# Designing a minibinder against competence/damage-inducible protein

The surface this binder covers on competence/damage-inducible protein is an exposed strand, flanked by loops and short helices. The binder, a 63-residue miniprotein, lays one of its own strands alongside it.

Target sequence: MRRVGKDELMQREEREENAVGSAAAGVVHSLVQRHETLATVESLTGGLLSASIVEIAGVSGTYRGGLVVYATELKATLAGVPADLLAERGPVDPDVALALAEGGRQRCGADWGLATTGVAGPEPQDGKPVGLVYVAVAGPGGGEVRQLDLDGGRDHVRSAAVVEALRLLAERIHAADEAARDGVGTAGAGRR

Starting binder: FERIRAKVEPFGEMKRITVYDKDGKFPVAIIIINDEGLSPEEFRKILEHRLEGVDAGVEIMDQ

Every structure and binding effect described here is predicted by computer, not measured in a laboratory. Each step is compared with the working design, the best one so far.

## Step 1: I31Q

Problem: Binder Ile31, in the third strand, rests against target Leu67. What happens when it becomes glutamine?

Solution: The variant underperforms in silico and is dropped. It has no reliable pose, plausibly because a polar amide is a poor partner for leucine.

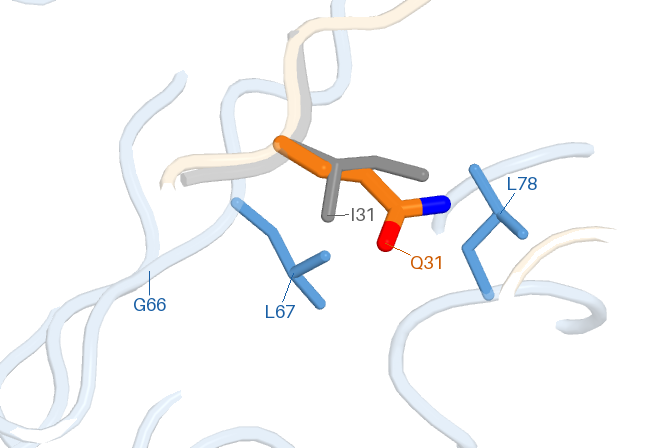
I31Q near target Gly66, Leu67 and Leu78, with the old side chain gray, the new one orange and target residues blue. Only one of the repeated predictions is pictured each time, with dashes for its possible hydrogen bonds; the description keeps to bonds found in a majority of the models.

## Step 2: G57A

Problem: Gly57, in the binder's helix, makes no steady target contact. Does alanine make a difference?

Solution: G57A is predicted to strengthen binding and joins the working design. Alanine makes no steady contact here either, but may stabilize the helix better than flexible glycine.

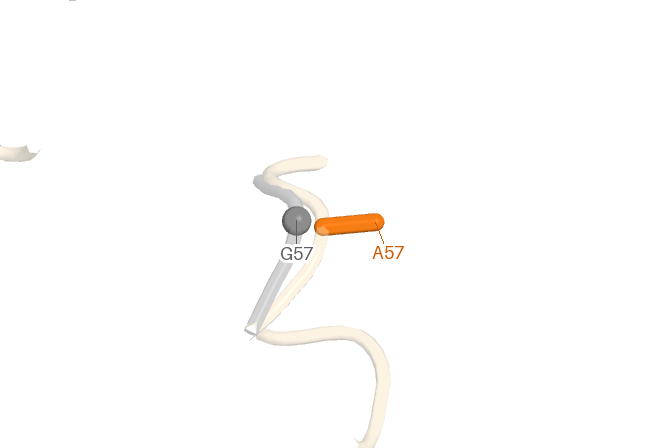
G57A, with no target residue close enough to show.

## Step 3: I30V

Problem: Binder Ile30 hydrogen-bonds backbone to backbone with target Val68 and touches both Val68 and Tyr70. How does the shorter valine compare?

Solution: It is predicted to weaken binding greatly, so isoleucine stays. Valine keeps its hold on Val68 but misses Tyr70, suggesting that isoleucine's extra carbon helps fill this spot.

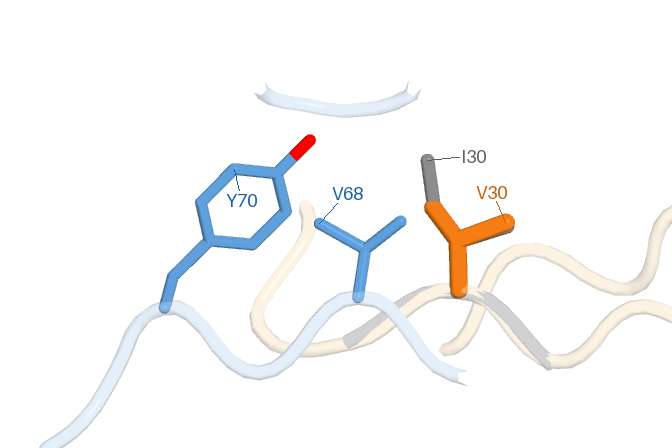
I30V beside target Val68 and Tyr70.

## Step 4: A29E

Problem: Ala29, on the same binder strand, grazes target Val68, Tyr70, Leu74 and Leu78. What does glutamate do here?

Solution: A29E badly underperforms in silico and is discarded. No dependable pose emerges. A larger, charged side chain probably fits poorly among these mostly nonpolar neighbors.

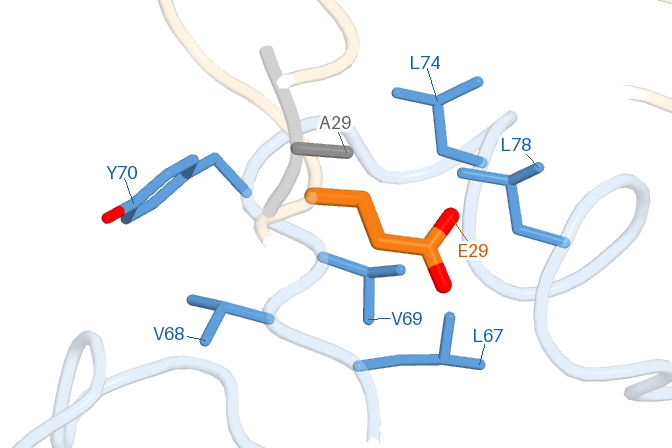
A29E laid onto the earlier pose, near target Val68, Tyr70, Leu74 and Leu78.

## Step 5: R50H

Problem: From the binder's helix, Arg50 hydrogen-bonds to the backbone of target Arg107 and touches Cys108. How does histidine fare?

Solution: Histidine outperforms arginine in silico and is kept. It lies against Arg107 without the former contacts, while binder Val54 loses touch with target Leu78. The contacts do not explain the gain, though removing a positive charge beside Arg107 may help.

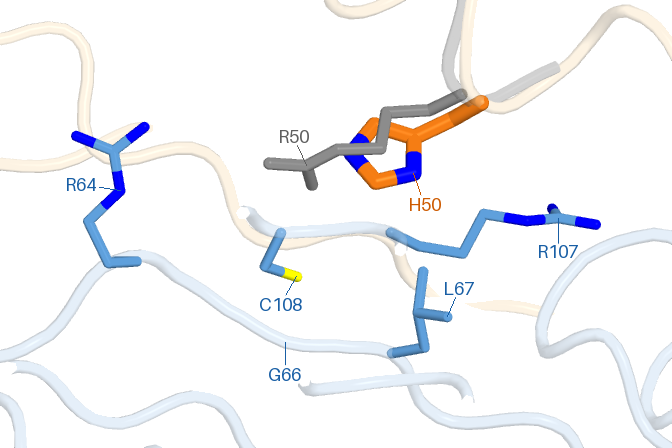
R50H with target Arg107, Cys108 and nearby Arg64, Gly66 and Leu67.

## Step 6: M14R

Problem: Met14, in the binder's second strand, nestles against target Val59 and Tyr63. What follows from substituting arginine?

Solution: The replacement is predicted to weaken binding severely, and methionine remains. The model cannot place the variant with confidence. Both side chains are long, but arginine's charge is likely costly in a hydrophobic niche.

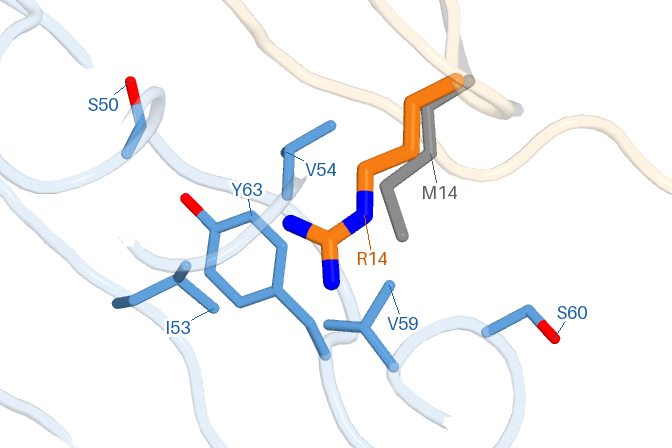
M14R laid onto the earlier pose, near target Val54, Val59 and Tyr63.

## Step 7: A56E

Problem: Ala56, in the binder's helix, has no steady partner on the target. What does glutamate change?

Solution: A56E is predicted to strengthen binding and enters the working design. Glu56 reaches target Thr77. Binder His49 now touches target Arg107, and binder His50 hydrogen-bonds to Arg107 and meets target Leu78. Binder Val28 loses a backbone hydrogen bond with target Tyr70, but a better-seated helix may outweigh that.

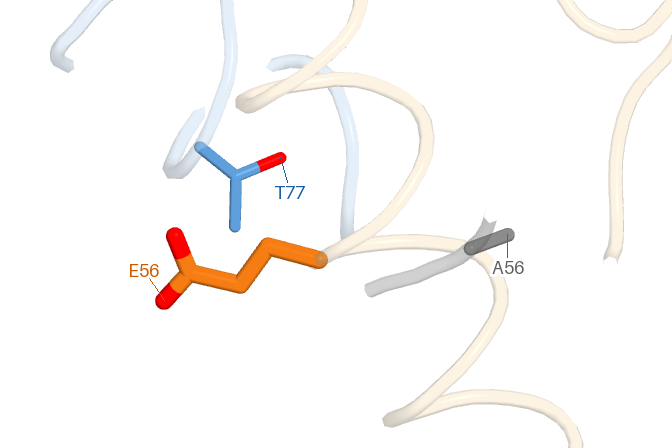
A56E near target Thr77, with the old binder laid onto the new pose.

## Step 8: N34F

Problem: In a binder loop, Asn34 hydrogen-bonds to the backbone of target Ser60 and Tyr63. It also lies against Arg64, with which it shares a backbone hydrogen bond. How does phenylalanine compare?

Solution: It underperforms by a wide margin in silico and is set aside. The pose is uncertain. A nonpolar ring cannot supply the amide's hydrogen bonds, which probably anchor this loop.

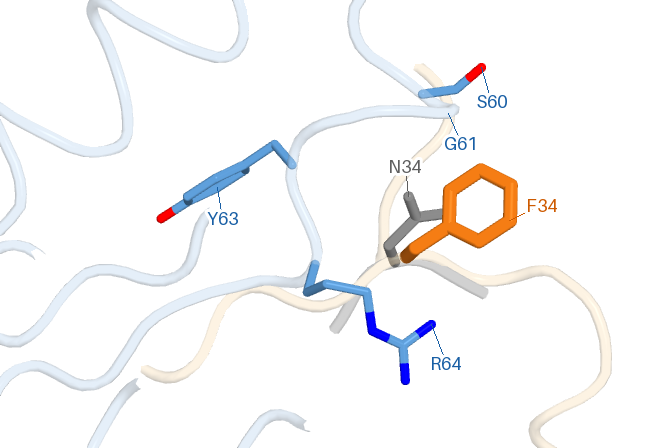
N34F near target Ser60, Gly61, Tyr63 and Arg64.

## Step 9: V54Q

Problem: Val54, in the binder's helix, sits against target Leu74. What is the effect of glutamine?

Solution: V54Q is predicted to weaken binding sharply and is not kept. Gln54 trades Leu74 for a hydrogen bond to target Thr77. The Val28 backbone bond returns, but the contacts that binder His49 and His50 gained in step 7 disappear. Losing hydrophobic packing seems to unseat the helix.

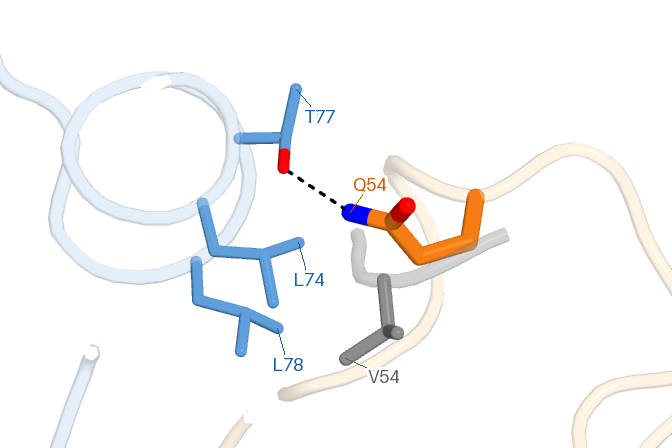
V54Q near target Leu74, Thr77 and Leu78, with the old binder laid onto the new pose.

## Step 10: I32Q

Problem: Binder Ile32 covers target Gly65 and Gly66 and pairs with the backbone of Gly66. What happens with glutamine?

Solution: The variant heavily underperforms in silico, so Ile32 stays. Gln32 keeps the Gly66 contacts and hydrogen-bonds to target Ser50, but leaves Gly65. Binder Glu13 also loses its bond to target Ser60, and binder Ala57 its contact with target Thr77. Glycines leave a bare surface that a branched hydrocarbon probably covers better.

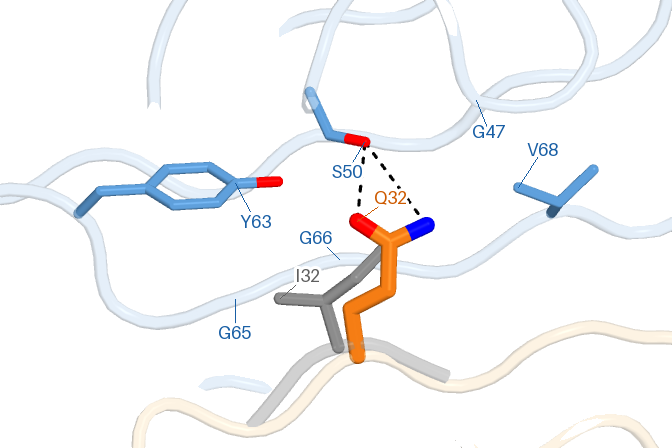
I32Q near target Ser50, Gly65 and Gly66.

## Step 11: G12E and N34I

Problem: Binder loop residue Gly12 brushes target Val54, while binder Asn34 bonds to the target backbone at Ser60, Tyr63 and Arg64. How do glutamate at 12 and isoleucine at 34 fare together?

Solution: The pair is predicted to weaken binding greatly and is rejected. No trustworthy pose results. Losing the amide again fits step 8, but the blame cannot be divided between the replacements.

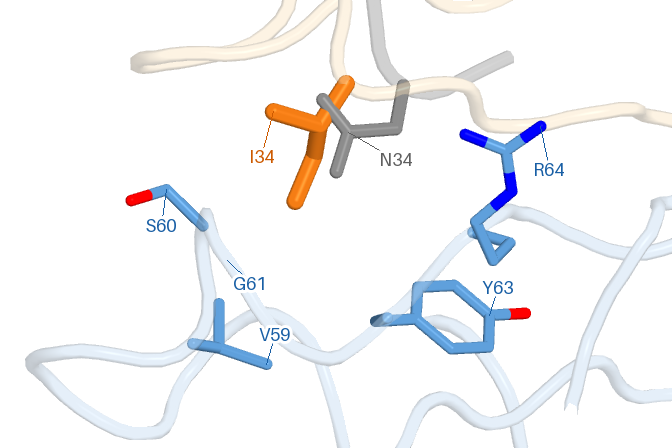
N34I near target Ser60, Tyr63 and Arg64.

## Step 12: T18R and E59K

Problem: Neither Thr18, in the binder's second strand, nor Glu59, in its helix, steadily touches the target. What comes of arginine at 18 and lysine at 59?

Solution: Together they outperform the working design in silico, and both are adopted. Neither makes a steady contact, although binder Ile32 now also meets target Ser50. The added positive charge may act indirectly, but the cause is unclear and neither replacement earns the credit alone.

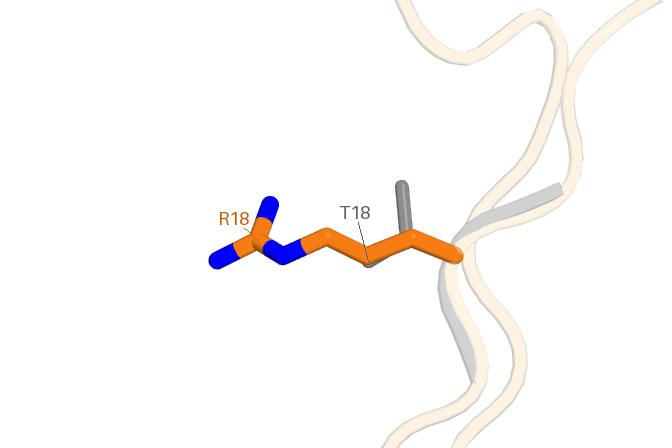
T18R, with no target residue near enough to draw.

## Step 13: P27N and I30V

Problem: Binder loop residue Pro27 skims target Tyr70, and binder Ile30 engages both Val68 and Tyr70. What results from asparagine at 27 with valine at 30?

Solution: This combination falls far behind, badly underperforming in silico, and is dropped. Asn27 touches Tyr70, but Val30 again misses it. Binder Met14 shifts from target Val59 to Val54, binder Ala29 leaves target Leu74, and binder His49 loses a backbone bond to target Arg107. Given step 3, I30V could suffice to explain the loss.

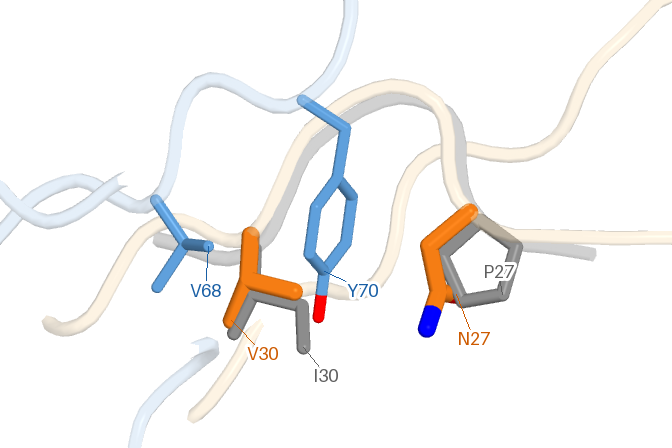
I30V and P27N beside target Val68 and Tyr70.

## Step 14: F11L and E36V

Problem: Phe11, in the binder's first strand, covers target Ser50, Ala51 and Val54, and binder loop residue Glu36 hydrogen-bonds to target Ser60. What do leucine at 11 and valine at 36 do?

Solution: Predicted binding is about the same, and the working design stands. Leu11 retains only Val54, while Val36 touches Ser60 without the hydrogen bond. Both positions may be tolerant, though opposing effects could cancel.

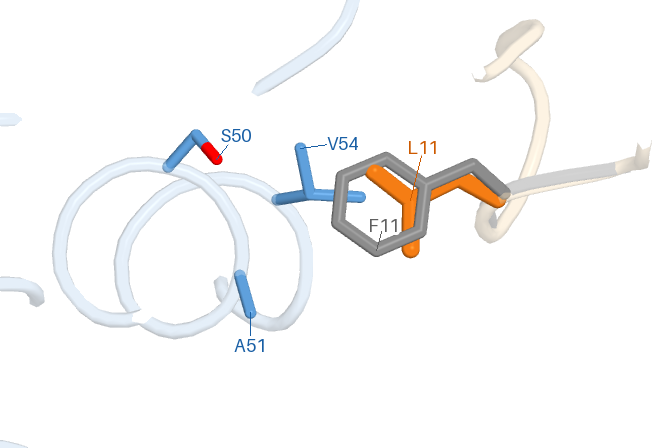
F11L near target Ser50, Ala51 and Val54.

## Step 15: E36D

Problem: Binder Glu36 still hydrogen-bonds to target Ser60. How does the shorter aspartate compare?

Solution: The two perform alike in silico, so glutamate stays. Asp36 hardly reaches Ser60, suggesting that this bond is dispensable. Binder Ile30 also loses target Tyr70, so that contact alone may not explain valine's cost at position 30.

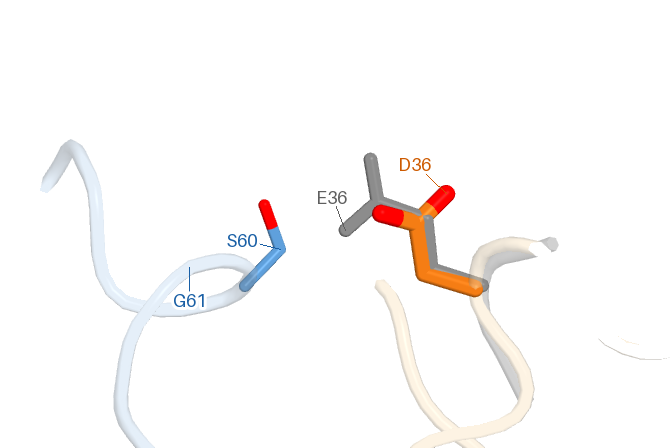
E36D near target Ser60 and Gly61.

## What this target wants

The best design carries T18R, R50H, A56E, G57A and E59K. It far outperforms the starting binder in silico, and its interface is confidently modelled.

Final binder: FERIRAKVEPFGEMKRIRVYDKDGKFPVAIIIINDEGLSPEEFRKILEHHLEGVDEAVKIMDQ

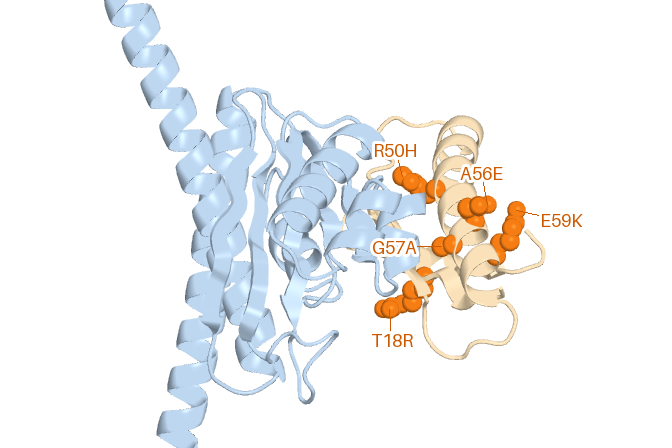
The final complex, with the target pale blue, the binder pale orange and changed side chains as orange spheres.

The predictions favor a hydrophobic binder strand paired with target Gly66 and Val68: small Ala29, followed by Ile30, Ile31 and Ile32. Nearby, they favor nonpolar Met14 against target Val59 and Tyr63, and the amide of Asn34 against the target's backbone.

On the binder's helix, they favor His50 beside target Arg107, nonpolar Val54 against target Leu74 and Leu78, and Glu56 and Ala57 near target Thr77. Arg18 and Lys59 are supported only as a pair. Position 36 looks flexible, and position 11 may accept leucine.

The changes to avoid, by these predictions, are charge at binder positions 14 and 29, a shorter side chain at 30, a nonpolar one at 34, and glutamine at 31, 32 or 54, even where it offers a new hydrogen bond.